# Mutating a nanobody against a RelE/ParE family toxin

The starting design was a 126-residue nanobody with no reliably predicted way of sitting on its target, a type II toxin-antitoxin system RelE/ParE family toxin from Oxalobacteraceae. All structures and binding changes here were computed, not measured.

Target sequence: MSNSSVKPARLAIRWSSTARRSLDRTIAHIHAEDASASQLVLRRLQNALDVIADQPGIGTLTDRRDTRRFPIPKTGHTIDYRVHQGEILVTRWARQRRKG

Starting nanobody: EVQLVESGGGLVQPGGSLRLSCAASGFTFDDNNMYWVRQAPGKGLEWVATIYPDGDGRYYVDSVKGRFTISRDNAKKSLYLQMNSLRAEDTAVYYCARYEGFYFNLFNTEPRKLYRGQGTLVTVSS

The two are predicted to dock like this:
């Protein structure tokens, strides 16, 4: 009786065209050097997106209206997102700025 | 076949502690977020805690922060929930869970299906 028909309360995730193209470029670049590394980045992103879907308020508020930032562990990248019309909209995929 | 088997539930007084365990098999445990979710009598399913595959990200619902600790042992394919300072409101069936159907379709808006075990009952009562 592993009935999983009970739907958890989580928001759907969409990606803006800009964020999607940015991710695609990053993945293509990494994949050309090491296909296993690109798959690992995608898995880490998927895991982070699951956390955001369960807890949309987890990211750090930015100075942009209603936009939060969440680092993707061990990838050197962050995403920006907001809750929009009952969904999570990922608006940016970007390299994490080096602190130096 | 995927199996998630929870244990460690029981009856405990308010302020008490319990440690829940979950034995996992039938999938690559080390690659998956793992979850504790719970269902109080007559209520819907509530997310409690999440842990990343390598254990370095742990997240909790606000009502349990500071009291519950999620952990995992990837060598033993096991997930744990240490529950301290238990309250009557924590009474629920607790389930070990993971999402399935996640192969890199990040742009698909359909929710991934949650798989859970049979659960272990925690009753907090004086």
């Amino acid at each position: 009786m592993s009935n999983s028909s009970v739907k958890p309360a989580r928001l759907a995730i969409r990606w803006s065209s800009t964020a999607r193209r940015s991710l695609d470029r990053t993945i293509a670049h990494i994949h050309a050097e090491d296909a296993s590394a690109s798959q690992l980045v995608l898995r880490r992103l998927q895991n982070a997106l699951d956390v955001i879907a369960d807890q949309p308020g987890i990211g750090t508020l930015t100075d942009r209206r209603d936009t939060r930032r969440f680092p993707i562990p061990k990838t050197g990248h962050t995403i920006d997102y907001r809750v929009h019309q009952g969904e999570i909209l990922v608006t940016r995929w970007a390299r994490q700025r080096r602190k130096g | 076949e995927v199996q998630l088997v929870e244990s460690g539930g029981g009856l405990v007084q308010p302020g008490g502690s319990l440690r829940l365990s979950c034995a996992a098999s039938g999938f690559t445990f080390d690659d998956n977020n793992m979850y504790w979710v719970r269902q109080a009598p007559g209520k819907g399913l509530e997310w409690v805690a999440t842990i990343y595959p390598d254990g370095d990200g742990r997240y909790y619902v606000d009502s349990v922060k500071g009291r519950f600790t999620i952990s995992r042992d990837n060598a033993k394919k096991s997930l744990y929930l240490q529950m301290n300072s238990l309250r009557a409101e924590d009474t629920a069936v607790y389930y070990c869970a993971r999402y399935e159907g996640f192969y890199f379709n990040l742009f698909n808006t359909e929710p991934r299906k949650l798989y859970r075990g049979q659960g272990t009952l925690v009753t907090v009562s004086s």

Numbering runs sequentially along each chain and follows no antibody scheme. Each variant was compared with the parent sequence, meaning the best design up to that point. CDR1, CDR2 and CDR3 are the nanobody's variable loops.

## D31T+T109I

The bottom line on D31T+T109I was essentially unchanged predicted binding. The pair removed a negative charge from CDR1 and made a CDR3 position more hydrophobic. Neither design had a dependable placement on the target, and the parent sequence stayed.

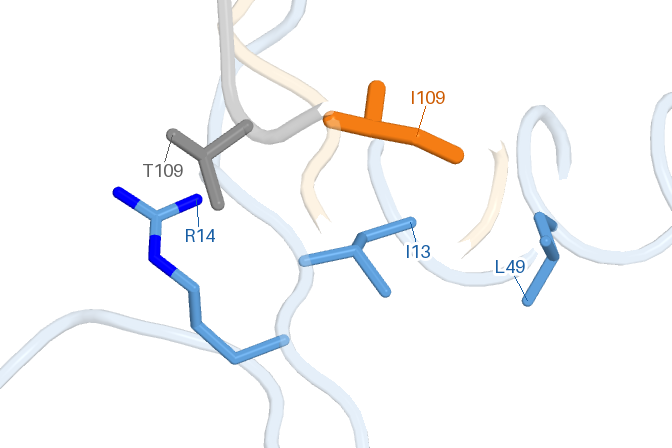
T109I, with the old side chain in gray, the new one in orange, and target residues Ile13, Arg14 and Leu49 in blue. The close-ups each come from a single predicted structure, whose polar contacts are dashed; the text follows the consensus of the predictions, so the two can differ.

## F107Y

F107Y likely left complex formation unaffected. It added a hydroxyl to an aromatic ring in CDR3, but the nanobody's position remained too uncertain to assign that group a partner. The variant was set aside.

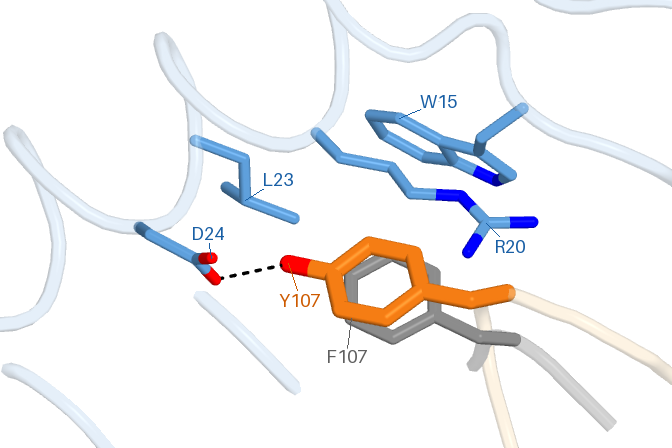
F107Y with target residues Trp15, Arg20, Leu23 and Asp24.

## Y99Q+Y115H

The computed verdict on Y99Q+Y115H was reduced binding. Both CDR3 tyrosines gave way to smaller polar residues. With no trustworthy contacts and both mutations made together, neither could be singled out for blame.

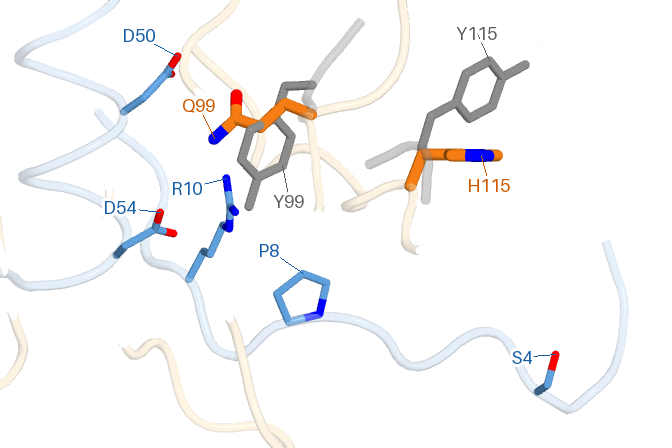
Y99Q+Y115H with target residues Ser4, Pro8, Arg10, Asp50 and Asp54.

## N33W+R112G

Predicted binding by the N33W+R112G variant trailed that of the parent sequence. CDR1 gained a bulky ring system, while CDR3 exchanged a positive charge for flexible glycine. Either could have been costly, but the complex was too poorly defined to tell.

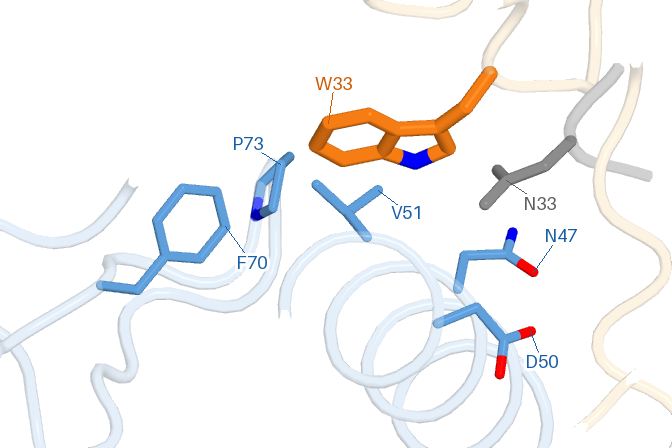
N33W with target residues Asn47, Asp50, Val51, Phe70 and Pro73.

## R112T

R112T seemed to hurt modelled binding. This time the binder's Arg112 was replaced alone, suggesting that its length or charge was useful, although there was still no reliable structure to show how.

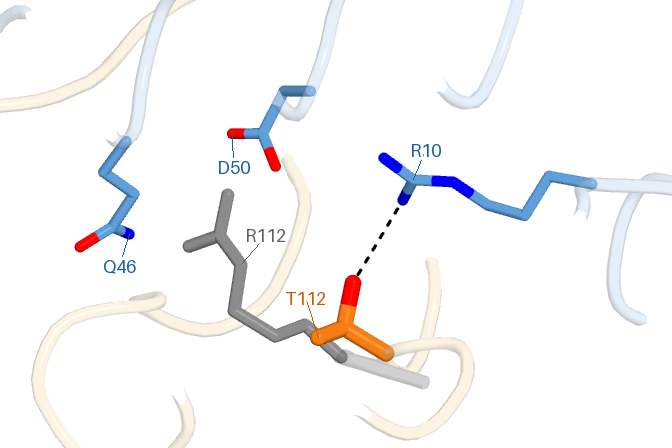
R112T with target residues Arg10, Gln46 and Asp50.

## P53Q

For P53Q, the bottom line was poorer predicted binding. Proline restricts the backbone, so glutamine may have loosened CDR2. That inference rests on general chemistry, since the interface remained unsettled.

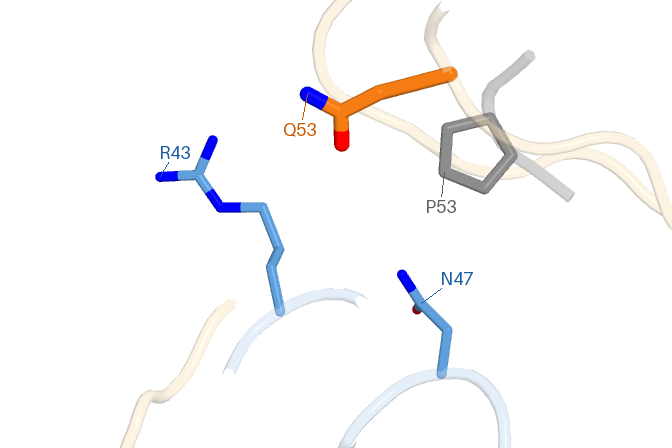
P53Q with target residues Arg43 and Asn47.

## N33L

N33L likely disfavored complex formation. Leucine is close to asparagine in size, but its side chain cannot form hydrogen bonds. Taken with the earlier tryptophan variant, this hinted at a polar preference at this CDR1 position, without firm contacts to confirm it.

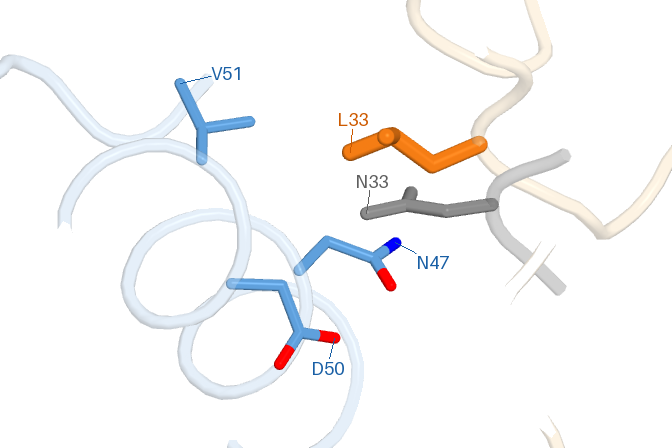
N33L with target residues Asn47, Asp50 and Val51.

## D31Y+R112K

The verdict on D31Y+R112K was a drop in computed binding. Lysine preserved the positive charge in CDR3, while tyrosine replaced an acid in CDR1. Their effects could not be separated, the placement was again uncertain, and the starting design remained the parent sequence.

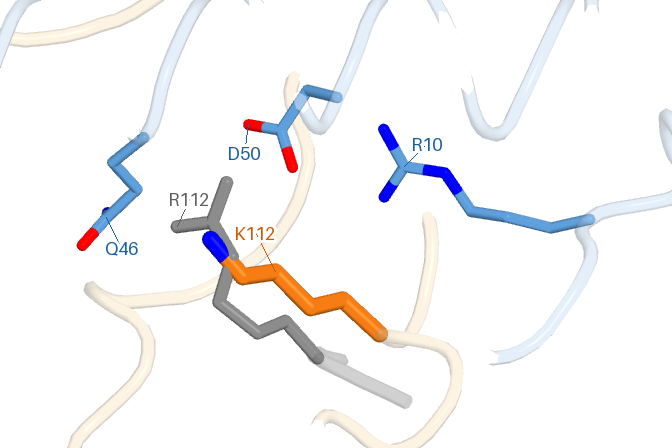
R112K with target residues Arg10, Gln46 and Asp50.

## T109Q

Modelled binding by the T109Q variant surpassed that of the parent sequence, and the nanobody now took up a well-defined position. In CDR3, Gln109 lay against target Ile13, and their backbones formed a hydrogen bond. It also hydrogen-bonded to target Gln46.

Position 109 thus linked a target strand to a target helix. Glutamine's reach and polar tip plausibly made this possible, since threonine is shorter and the isoleucine tried earlier has no polar side-chain group. T109Q was carried forward.

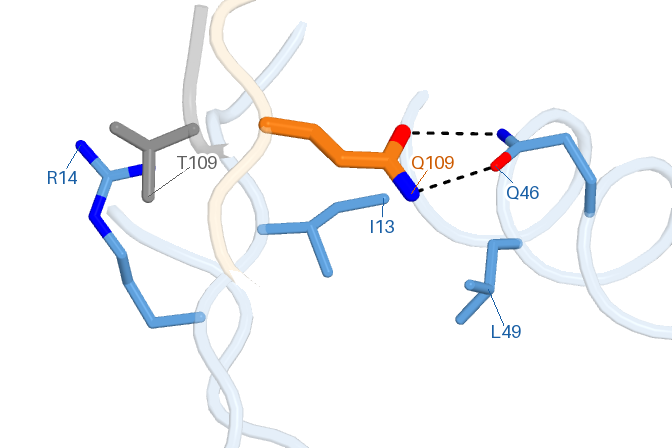
T109Q with target residues Ile13, Arg14, Gln46 and Leu49.

## Y52F+F107Y

Y52F+F107Y appeared to help predicted binding. In CDR2, Tyr52 had touched target Val51 and Pro73. Phe52 kept those contacts and added Asn47 and Ala48 on the target helix, while binder Thr50 also settled against Val51.

In CDR3, Tyr107 retained phenylalanine's backbone hydrogen bond with target Trp15 and its packing against Trp15, Arg20 and Leu23. It also reached target Asp24 and hydrogen-bonded to it.

Removing a hydroxyl beside nonpolar residues and adding one beside an acid both make chemical sense. Neither can take sole credit, because F107Y had been tried alone only before T109Q, when it was neutral. Both were kept.

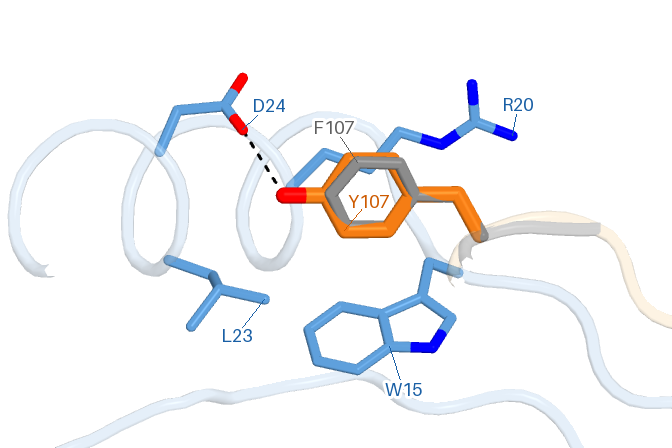
F107Y with target residues Trp15, Arg20, Leu23 and Asp24.

## Y103P

Y103P came out with improved predicted binding. Tyr103 in CDR3 had made no lasting contact with the target, whereas Pro103 rested against target Gln46. Neighboring binder Phe102 also met Gln46, although binder Leu106 lost touch with target Leu45.

Proline may have stiffened the loop in a shape that suited the helix. It joined the parent sequence.

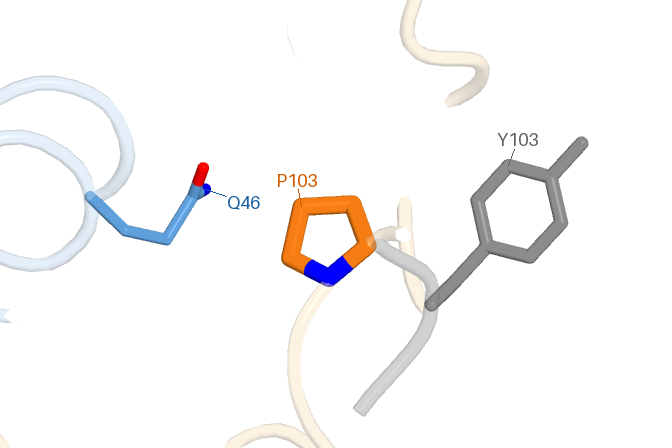
Y103P with target residue Gln46.

## Y107L

Y107L likely disfavored complex formation, and by a wide margin. Leucine preserved the backbone bond to target Trp15 and the packing with Trp15 and Arg20, but no longer reached Leu23 or Asp24. A new contact between binder Leu106 and target Leu42 did not compensate.

Hydrophobicity alone was apparently insufficient at a site that seemed to need the span of an aromatic ring. Tyr107 stayed.

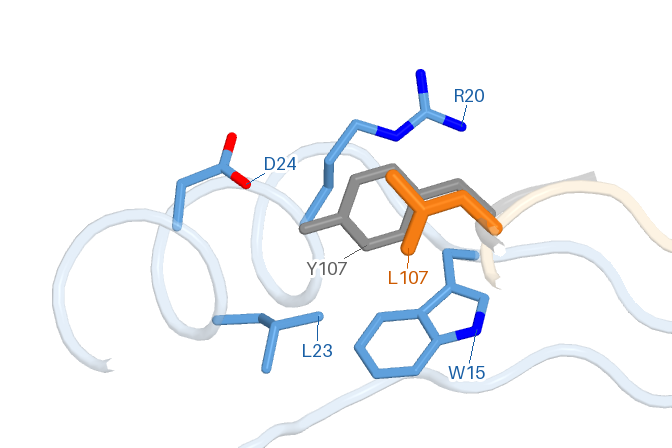
Y107L with target residues Trp15, Arg20, Leu23 and Asp24.

## Y99W

The modelled verdict on Y99W was weaker binding. Like the tyrosine it replaced in CDR3, tryptophan lay against target Arg10 and Asp54 and hydrogen-bonded to the latter. Binder Leu106 even regained target Leu45. These contacts did not explain the decline, and the mutation was dropped.

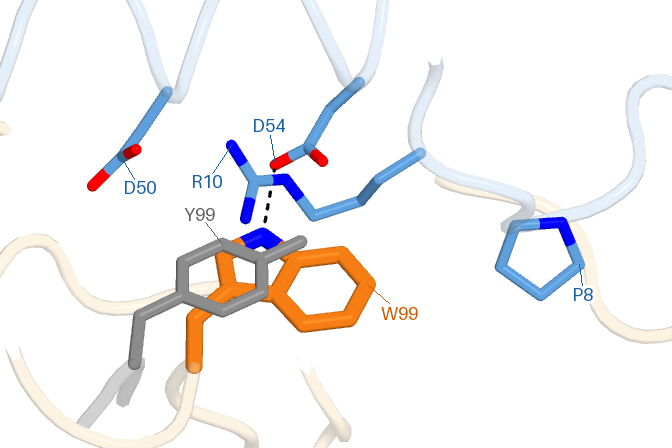
Y99W with target residues Pro8, Arg10, Asp50 and Asp54.

## D54E

Predicted binding by the D54E variant resembled that of the parent sequence. The binder's own Asp54, in CDR2, had formed a salt bridge with target Lys74. The longer glutamate bridged to target Arg44 as well, while binder Tyr107 lost its packing against target Asp24.

The changes may have cancelled out, or the added bridge may have been worth little, as is common for charges exposed to water. Aspartate was retained.

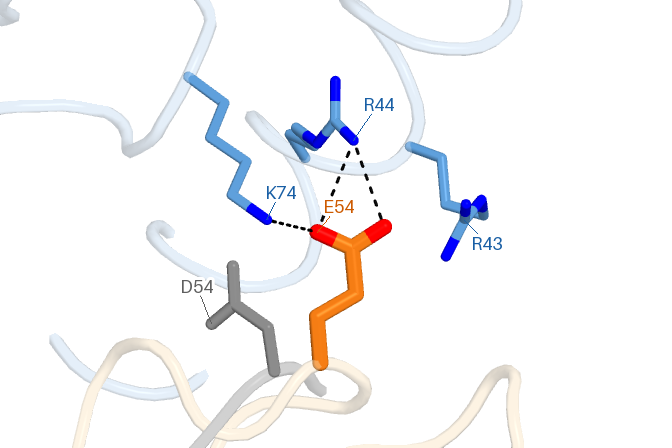
D54E with target residues Arg43, Arg44 and Lys74.

## N108Y

N108Y looked neutral for computed binding. Asn108 in CDR3 had both touched target Arg14 and hydrogen-bonded to it, and tyrosine kept only the packing. Arg14 also lost its backbone hydrogen bond with binder Gln109 and its salt bridge with binder Glu110.

A broad ring against arginine may have offset those polar losses, but it offered no net gain and was not adopted.

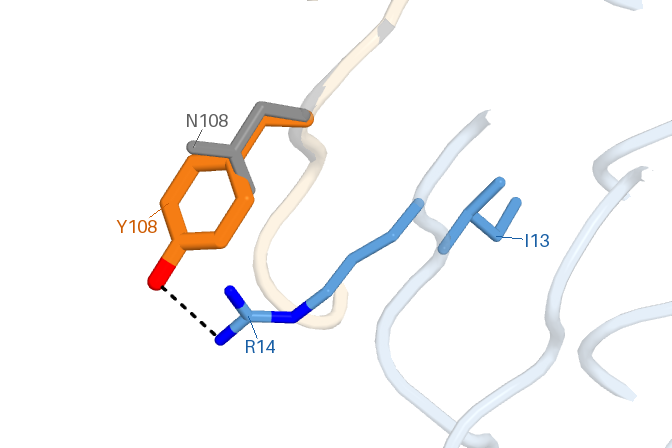
N108Y with target residues Ile13 and Arg14.

## Y99R

The bottom line on Y99R was stronger predicted binding. Where Tyr99 had offered target Asp54 a hydrogen bond, Arg99 formed a salt bridge. It still lay against target Arg10, bringing like charges close together.

Pairing with the acid presumably outweighed that repulsion, an option unavailable to uncharged tyrosine, tryptophan or glutamine. Y99R entered the parent sequence.

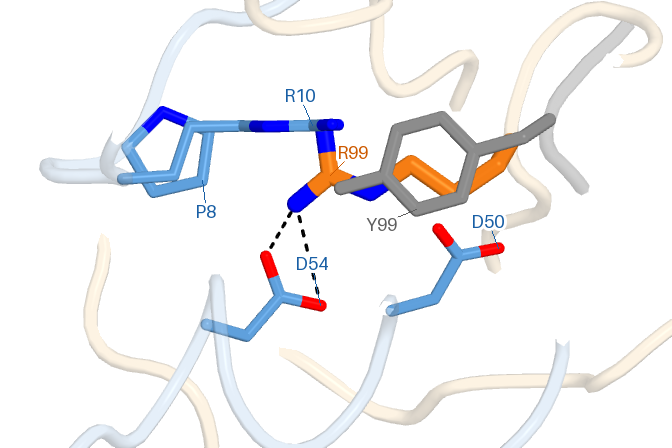
Y99R with target residues Pro8, Arg10, Asp50 and Asp54.

## Q109G

Q109G was predicted to disfavor complex formation strongly. Glycine held on to the backbone bond with target Ile13 but gave up the packing there, along with the hydrogen bonds to target Arg14 and Gln46.

The losses spread along CDR3: Pro103 left target Gln46, and Asn108 and Glu110 lost their polar links to target Arg14. New contacts from binder Leu106 to target Trp15 and from binder Arg112 to Gln46 did not make up the difference. Glutamine, which was kept, probably helped organize this whole stretch of loop.

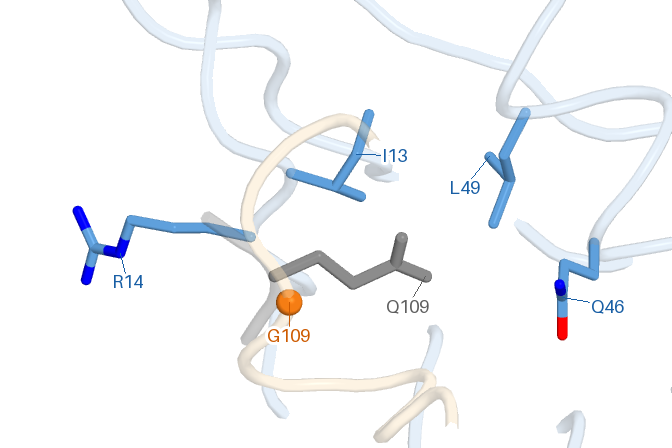
Q109G with target residues Ile13, Arg14, Gln46 and Leu49.

## Q109F+R112Y

The verdict on Q109F+R112Y was greatly reduced modelled binding. Phe109 maintained the contacts with target Ile13 and added packing against Leu49, Asp50 and Ala53, but forfeited the hydrogen bonds to Arg14 and Gln46.

Binder Arg112 had formed a salt bridge with target Asp50 and a backbone hydrogen bond to target Arg10, despite the nearby like charge. Tyr112 touched and hydrogen-bonded to Arg10, but the salt bridge was gone.

Elsewhere, binder Pro103 lost target Gln46. Binder Tyr107 lost its backbone bond with target Trp15 and its packing against Asp24, while binder Leu106 picked up a hydrogen bond to Trp15. Extra nonpolar contact seemed a poor trade for this network, though neither mutation could be blamed alone. Both were discarded.

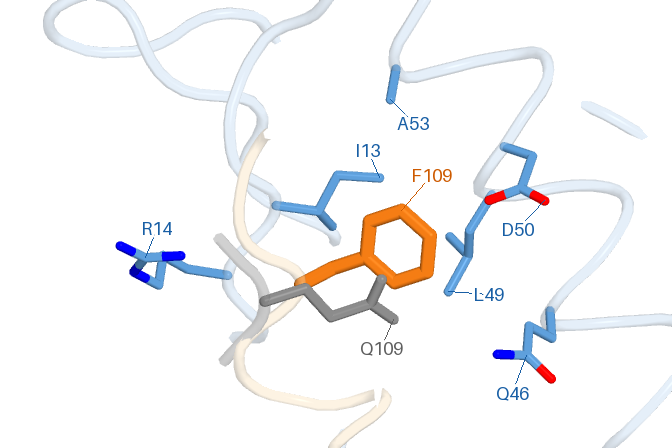
Q109F with target residues Ile13, Arg14, Gln46, Leu49, Asp50 and Ala53.

## Y52F+Y99R+Y103P+F107Y+T109Q

The best design overall carried Y52F+Y99R+Y103P+F107Y+T109Q. It was predicted to bind far better than the starting nanobody, through a confidently modelled interface.

Final nanobody: EVQLVESGGGLVQPGGSLRLSCAASGFTFDDNNMYWVRQAPGKGLEWVATIFPDGDGRYYVDSVKGRFTISRDNAKKSLYLQMNSLRAEDTAVYYCARREGFPFNLYNQEPRKLYRGQGTLVTVSS

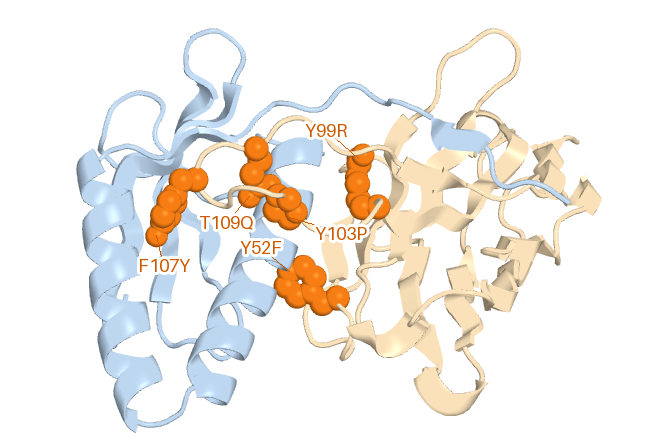
The whole final complex, with the target in pale blue, the binder in pale orange, and side chains that differ from the start as orange spheres.

## What this target wants from a binder

The predictions favored a CDR3 that paired its backbone with the target strand at Ile13 and Trp15 while its side chains reached the adjoining helices. That meant a long, polar glutamine at binder position 109 for target Gln46, and a tyrosine at 107 extending to target Leu23 and Asp24. Proline at 103 added compact packing against Gln46.

They also favored complementary charges. In the final model, binder Arg99 and Arg112 paired with target Asp54 and Asp50, respectively. Among the binder's acids, Glu110 met target Arg14, Asp31 met Arg43, and Asp54 met both Arg44 and Lys74. In CDR2, Phe52 covered the nonpolar patch around target Val51 and Pro73, although its benefit was never isolated.

The modelling argued most strongly against stripping the side chain from binder Gln109, shrinking Tyr107 to leucine, or making 109 and 112 aromatic together. Tryptophan at 99 also fared poorly, as did the variants replacing Asn33, Pro53 or Arg112 in the starting design. Added contacts did not ensure a better prediction, and the largest setbacks all came with lost hydrogen bonds at binder position 107 or 109.